The binder covers a largely helical surface of Protein BART-1 from Eubacteriales, where many acidic side chains lie among aromatic and sulfur-containing ones. All structures and binding outcomes described here are computational estimates, and none has been measured.

Target sequence: MDIQFMKDYYYLRYEETDGENHFVDEAAYQEKQSEHSKMEDQLMEMVGGTESNVWKLYESIMCVYFDMEEIIKQAVYLQGAYDRERMLK

Starting design, a 90-residue minibinder: SGLERLISAVDAFAAEAVEVVRKYEDFIAKKLLYKLVHQLRKVKEGNIDLEKLYRDARKTFRRAKKVLEKNGDFERLEKLERLYREVMGA

The predicted pose of the binder on its target:
């Protein structure tokens, strides 16, 4: 498997589709989106609004998590491509 | 000063972006807006490469704009884009 080609294809595909994925369980994903929004509202209320330093730290924590998630998503994509290539031999 | 104007513009954009995130359930839009705010707030750091910051912010905003347009929230997008242009033009 050409790893660099698959990395480039991963970014091209997801950049052009803005993360659209035909295999996402949309109902389950929407349920988790709603749960996340409710928890954010709870935190925002607890800390006194979005100008609080605690809220700004939460924003930063979420950004680090998003970066970690992207690393894992690319690795899983590459592993799937690698596994698929071996299945077809 | 120029830096104070830039910081003020970033704070105004961040406040509006957070309001969009709070009212918006689309997690991809939230993710891109959190990332953009985080990128722009680096202007407050003492040794920042502003050209790199602007390049990175442009890429993130372009993606965020696409998602907001797909969701049909043009009023909030118009306000976000106006504030974004003040940041990028400051």
């Amino acid at each position: 498997m050409d790893i660099q080609f698959m990395k480039d294809y991963y970014y091209l595909r997801y950049e052009e589709t803005d993360g659209e994925n035909h295999f996402v369980d949309e109902a389950a994903y929407q349920e988790k989106q709603s749960e996340h929004s409710k928890m954010e509202d709870q935190l925002m209320e607890m800390v006194g609004g979005t100008e609080s330093n605690v809220w700004k730290l939460y924003e930063s924590i979420m950004c680090v998590y998003f970066d970690m998630e992207e690393i894992i998503k690319q690795a899983v994509y590459l592993q799937g491509a690698y596994d698929r290539e071996r299945m077809l031999k | 000063s120029g830096l104070e104007r830039l910081i003020s513009a970033v704070d105004a954009f961040a406040a509006e972006a957070v309001e969009v995130v709070r009212k918006y359930e689309d997690f991809i839009a939230k993710k891109l807006l959190y990332k953009l705010v985080h990128q722009l707030r680096k202007v407050k750091e003492g040794n920042i490469d502003l050209e790199k910051l602007y390049r990175d912010a442009r890429k993130t905003f372009r993606r965020a704009k696409k998602v907001l347009e797909k969701n049909g929230d043009f009023e909030r997008l118009e306000k976000l884009e106006r504030l974004y242009r003040e940041v990028m033009g400051a």

The binder's second helix supplies most of the starting interface, with F27, K30, K31, Y34, H38 and R41 facing the target. Each round edits the baseline, meaning the best design so far. Residues belong to the binder unless marked as the target's.

In round 1, E25D/R41K scores about level with the baseline and is not retained. In the loop before helix 2, E25 only grazes the target, whereas the shorter aspartate hydrogen-bonds to target S37 and, through its backbone, to target Q33. On helix 2, lysine gives up the salt bridge from R41 to target E59. The gain and loss may offset each other.

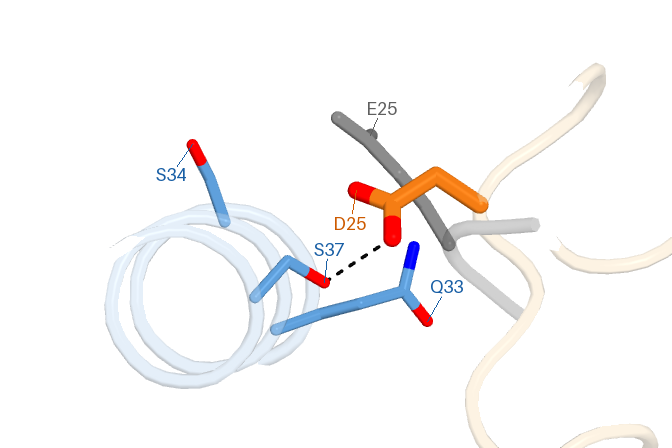
E25D beside target Q33, S34 and S37, with the old side chain in gray, the new one in orange and target residues in blue. In every panel, a dashed line is a polar contact in that particular model; the text follows the consensus of the predictions, so the two can differ.

Round 2 makes H38V on helix 2, which is predicted to improve binding. Histidine rests against target C63, and valine keeps that contact while also meeting target E59. Nearby, K30 gains a hydrogen bond to target H36. A compact nonpolar side chain probably fits better against the cysteine and the glutamate's carbon chain. H38V enters the baseline.

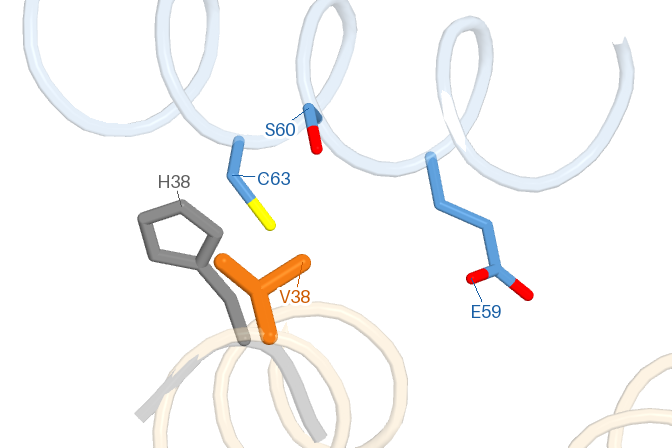
H38V with target E59, S60 and C63.

With Y34H in round 3, predicted affinity is lower, so tyrosine stays. From the middle of helix 2, Y34 hydrogen-bonds to target E40 and lies against target F66. Histidine bonds to target E40 and E59 and touches target W55, but loses the phenylalanine contact, while F27 separates from target Y29. Extra polar bonding apparently does not make up for the smaller ring.

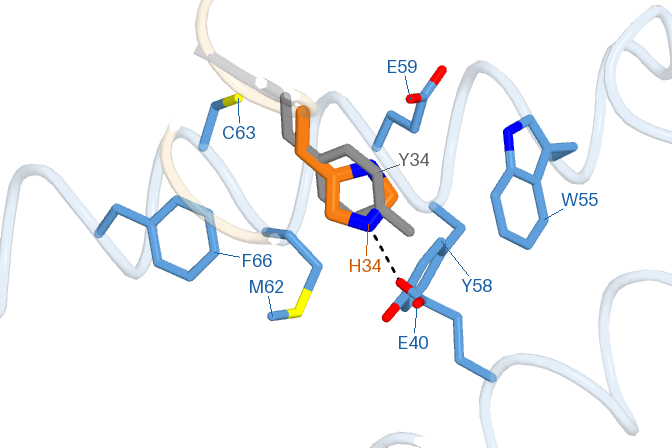
Y34H among target residues including E40, W55, E59 and F66.

Round 4 tests V18L on helix 1, which scores below the baseline and is dropped. Leucine retains valine's contact with target T50 and extends to target E59, while E25 loses touch with target S37 and R63 with target E15. The added bulk may shift the binder enough to loosen distant contacts.

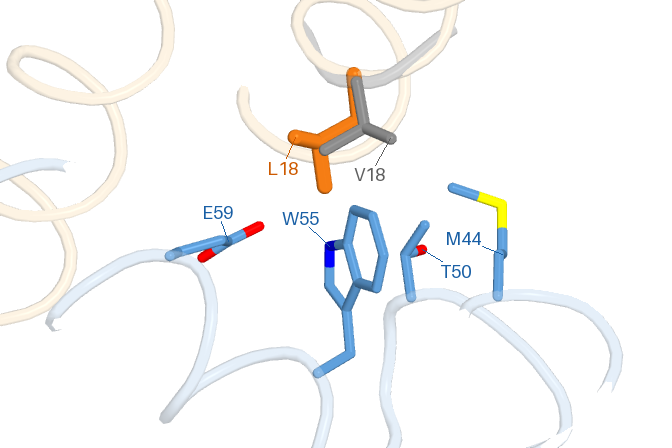
V18L with target M44, T50, W55 and E59.

Y34H/R63K, in round 5, is predicted to weaken binding and is set aside. Histidine again hydrogen-bonds to target E40 and E59 while leaving target F66. On helix 3, lysine turns the simple contact of R63 with target E15 into a salt bridge. Since Y34H alone is unfavorable, it is the likely cause, and the new charge pair does not rescue it.

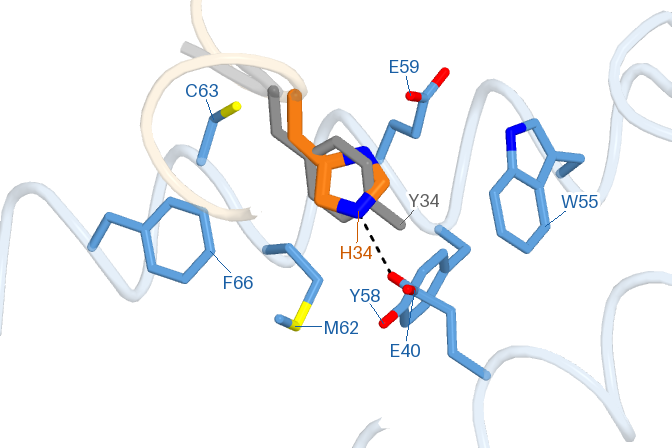
Y34H near target E40, E59, M62 and F66.

Round 6 introduces V37R on helix 2, which is predicted to strengthen binding greatly. Valine scarcely reaches target E59. Arginine lies along that glutamate, forms a salt bridge with it and hydrogen-bonds to the backbone of target T50. Elsewhere, K35 gains a salt bridge to target D67, although K31 loses one to target E69. A long, positively charged side chain appears well suited to this acidic patch, and V37R is carried forward.

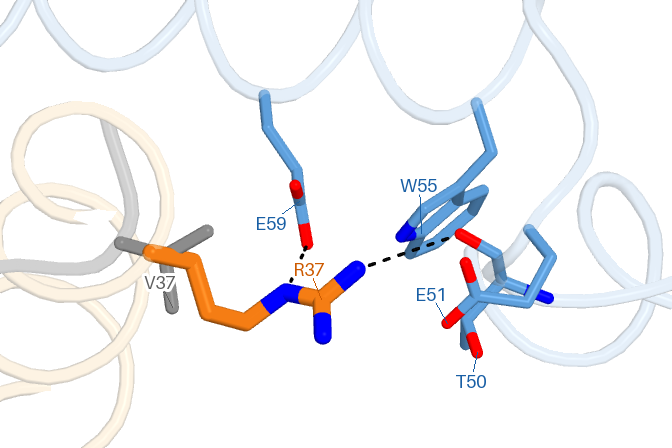
V37R with target T50, E51, W55 and E59.

In round 7, E25Q leaves predicted affinity essentially unchanged, and the baseline stands. Glutamine sits against target S37 just as glutamate does, which suggests that the negative charge at this loop position contributes little.

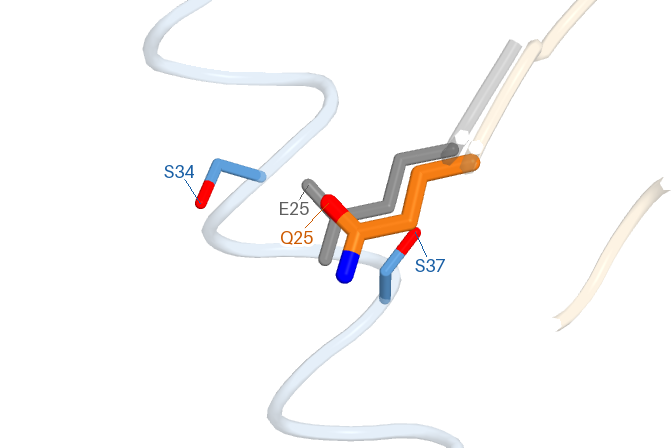
E25Q beside target S34 and S37.

K70Y, the edit in round 8, is predicted to be tolerated but brings no advantage and is not kept. Neither lysine nor tyrosine makes a lasting contact with the target from this site on helix 3, consistent with a position outside the interface.

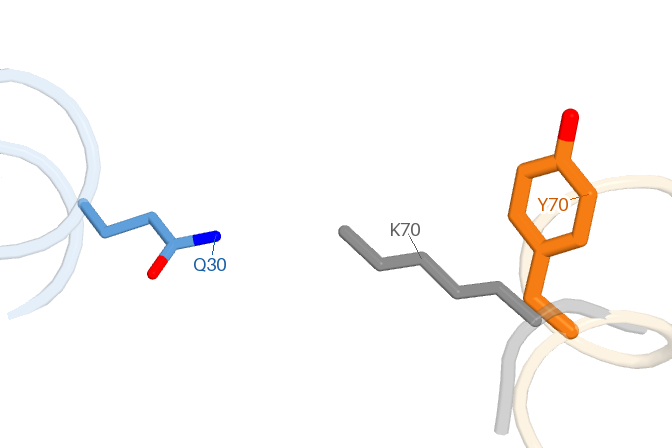
K70Y shown with target Q30.

Round 9 combines L32G/Y34R on helix 2, and the design scores far below the baseline. Position 32 has no stable target partner before or after. Arginine at 34 replaces tyrosine's hydrogen bond to target E40 with salt bridges to target E40 and E59, but R22 on helix 1 loses its hold on target D41 and M44. Removing the ring may disturb the fit, and glycine may destabilize the helix, but this round cannot separate the two effects. Neither edit is kept.

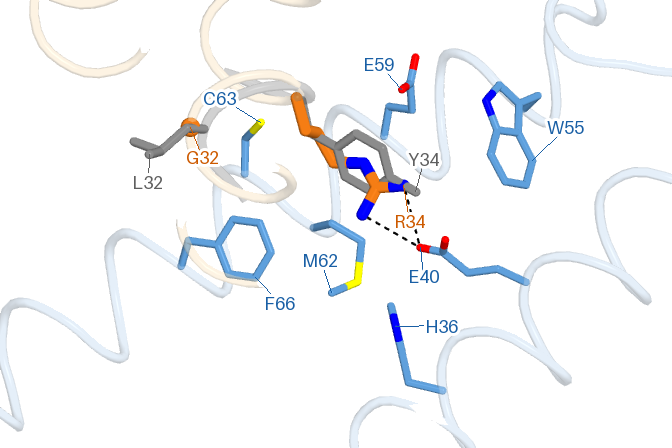
Y34R and L32G with target residues including H36, E40, E59 and F66.

For I28T/R37I in round 10, predicted affinity is about the same, and the baseline is retained. Isoleucine at 37 forfeits arginine's bonds to target E59 and T50. Near the start of helix 2, position 28 moves from brushing target Y29 to brushing target residues E16 through G19. Salt bridges appear from K31 to target D18 and from K66 to target E20. These may compensate, or isoleucine may itself be adequate at 37; the paired edits leave this open.

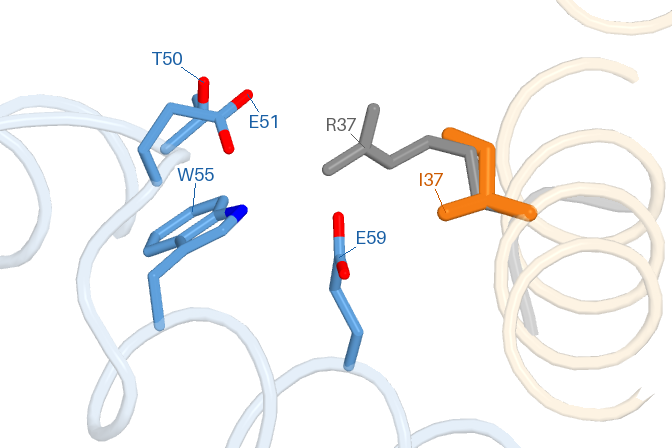
R37I with target T50, E51, W55 and E59.

Round 11 tries F27Y at the start of helix 2, which scores on a par with the baseline and is not adopted. Both rings nestle among target Y29, Q33, H36 and F66, and the backbone hydrogen bond to target Q33 persists. The added hydroxyl finds no evident partner.

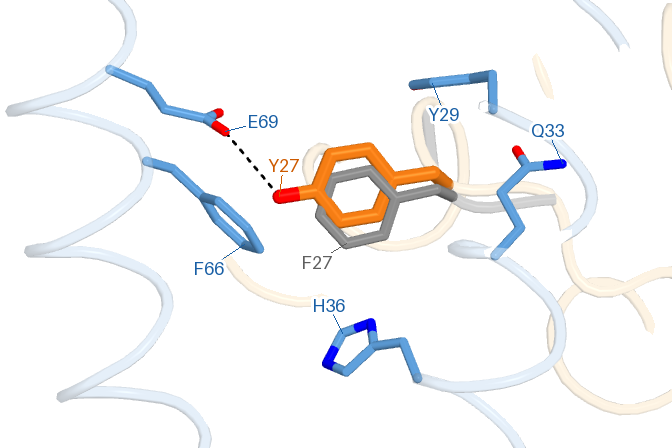
F27Y among target Y29, Q33, H36, F66 and E69.

E25S, in round 12, is predicted to have little effect on binding, so glutamate remains. Serine converts the loop's contact with target S37 into a hydrogen bond. Such a bond may be worth little where water can satisfy the same groups.

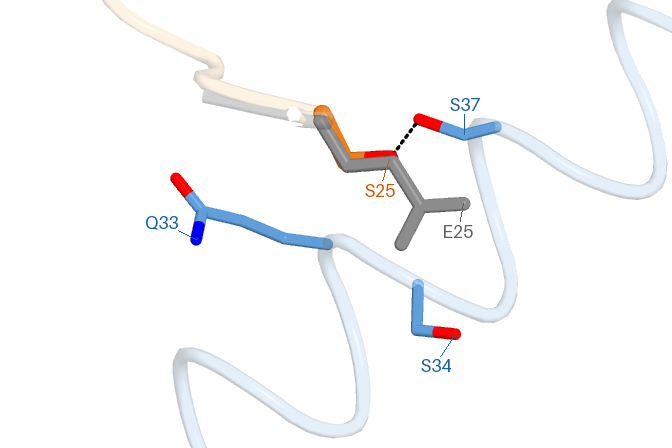
E25S beside target Q33, S34 and S37.

Round 13 applies E25G/L32R, a pair predicted to be advantageous. Glycine leaves the loop only lightly touching target Q33 and S37. Where L32 has no steady partner, arginine forms salt bridges with target E15 and D18 and hydrogen-bonds to the backbone of target E15. On helix 3, K59 and R62 also engage target E16, although K66 loses its bridge to target D18. Matching this acidic cluster is a plausible source of the gain, but neither edit is tested alone. Both join the baseline.

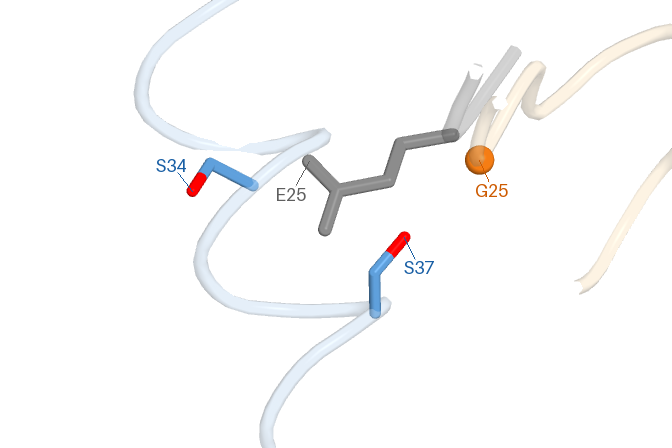
E25G beside target S34 and S37.

In round 14, Y34R alone is predicted to impair binding severely and is rejected. Arginine pairs with target E40 and still touches target E59, yet R22 again parts from target D41 and M44, and F27 loses its backbone bond to target Q33. The penalty thus arises without L32G, and opposite charge seems a poor substitute for tyrosine's shape.

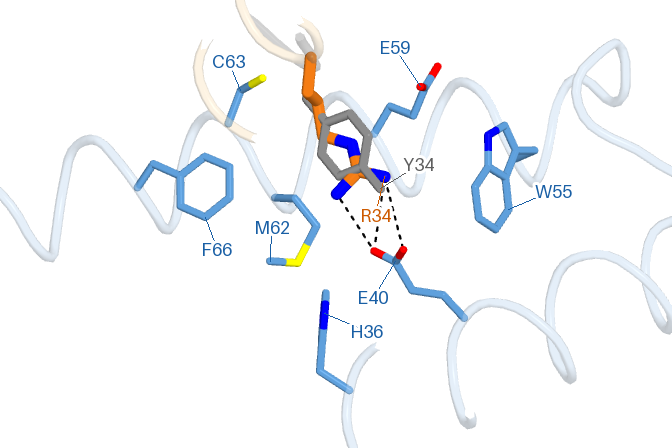
Y34R among target residues including E40, W55, E59 and F66.

Round 15 turns to Y34W, and predicted affinity is much lower. Tryptophan spreads across target E40, W55, Y58, E59 and M62 but lacks tyrosine's hydrogen bond to target E40. Meanwhile, R22 leaves target M44, and K30 loses its bond to target S37. The larger ring may make room for itself at the expense of neighboring contacts. The baseline keeps Y34.

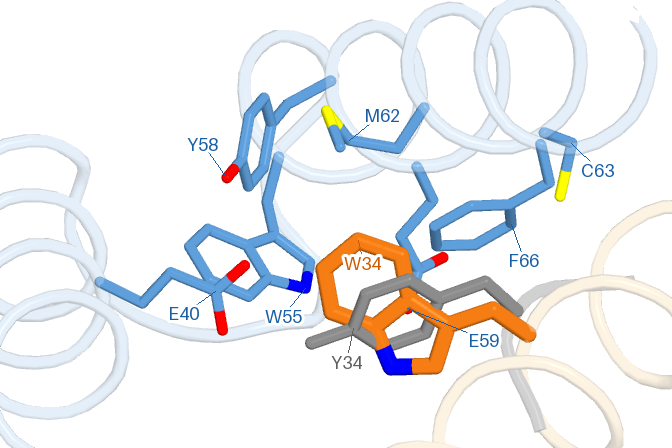
Y34W with target residues including E40, W55, Y58, E59 and M62.

Y34I/K35R, in round 16, is predicted to be damaging and is discarded. Isoleucine touches target E59 and F66 but cannot hydrogen-bond to target E40, and R22 once more loses its partners. Next along helix 2, arginine preserves the contact of K35 with target C63 and its salt bridge to target D67, while also reaching target F66. Position 34 is the likelier cause, although the edits are not separated.

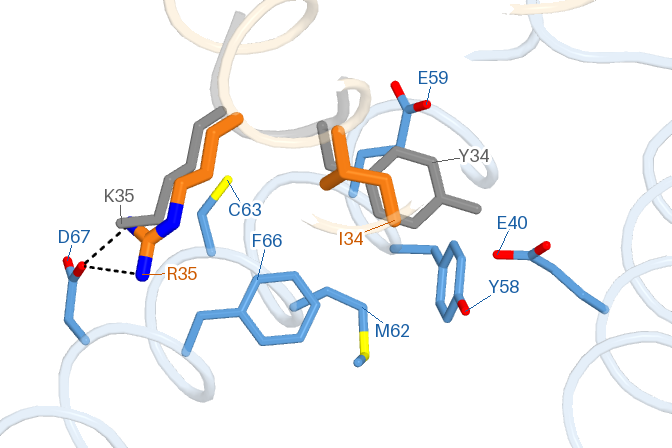
Y34I and K35R with target residues including E40, E59, C63, F66 and D67.

Round 17 makes K30L/R32K on helix 2, which scores below the baseline and is not carried forward. K30 hydrogen-bonds to target S37 and pairs with target E40; leucine exchanges these for nonpolar contacts with target H36 and F66. Lysine at 32 holds target D18 but loses arginine's bonds to target E15, and K59 disengages from target E16. Both edits remove charge pairs, so either could account for the decline.

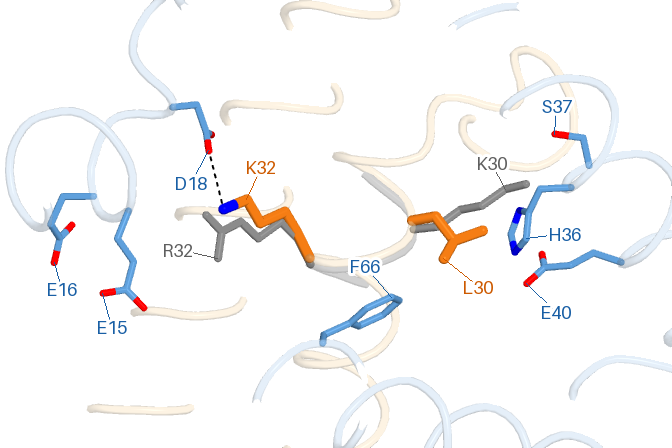
K30L and R32K with target E15, E16, D18, H36, S37, E40 and F66.

In round 18, F27L/K66F is predicted to be tolerated without improving binding, and the baseline is unchanged. Leucine keeps the contacts of F27 with target Q33 and F66, including the backbone bond, and touches target Y29 in place of target H36. On helix 3, K66 only skims target T17 and D18, and phenylalanine there has no persistent contact. An aromatic ring therefore seems dispensable at 27.

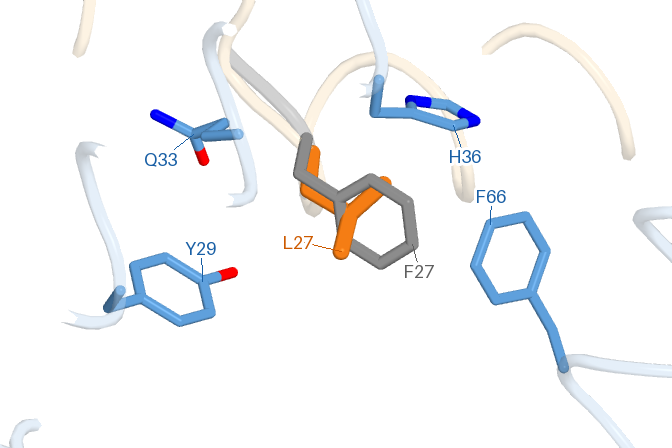
F27L among target Y29, Q33, H36 and F66.

The best design overall is the one from round 13, carrying E25G/L32R/V37R/H38V. It scores far above the starting design, and its interface is predicted with confidence.

Final sequence: SGLERLISAVDAFAAEAVEVVRKYGDFIAKKRLYKLRVQLRKVKEGNIDLEKLYRDARKTFRRAKKVLEKNGDFERLEKLERLYREVMGA

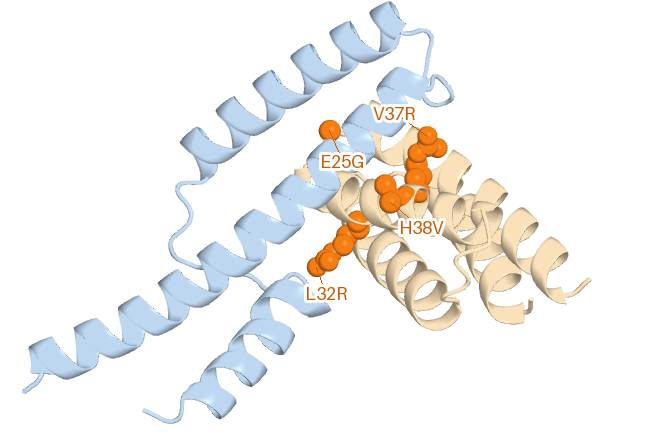
The whole final complex, with the target in pale blue, the binder in pale orange and side chains that differ from the start as orange spheres.

Against this target, the predictions favor a helix that combines a closely fitted center with basic side chains reaching the surrounding acids. Position 34 is the most demanding of those tested and prefers tyrosine, which hydrogen-bonds to target E40 and lies against target E59. Position 38 favors compact, nonpolar valine over histidine beside target C63. Position 27 accepts phenylalanine, tyrosine or, in a paired edit, leucine against target Q33 and F66.

Around that center, the favored design pairs K30 with target E40, R32 with target E15 and D18, K35 with target D67, and R37 and R41 with target E59. Arginine at 37 is strongly preferred to valine, although isoleucine scores comparably to arginine when accompanied by I28T. From the flanking helices, R22 holds target D41 and M44, while R58, K59 and R62 gather around target E16. Position 25 tolerates several small or polar residues, and the aromatic edits at 66 and 70 show no benefit.

The predictions argue against replacing Y34 with histidine, arginine, tryptophan or probably isoleucine, against enlarging V18 to leucine, and against giving up K30 and R32 together. A new salt bridge or a broader contact at one position does not ensure higher predicted affinity, particularly when contacts elsewhere are lost.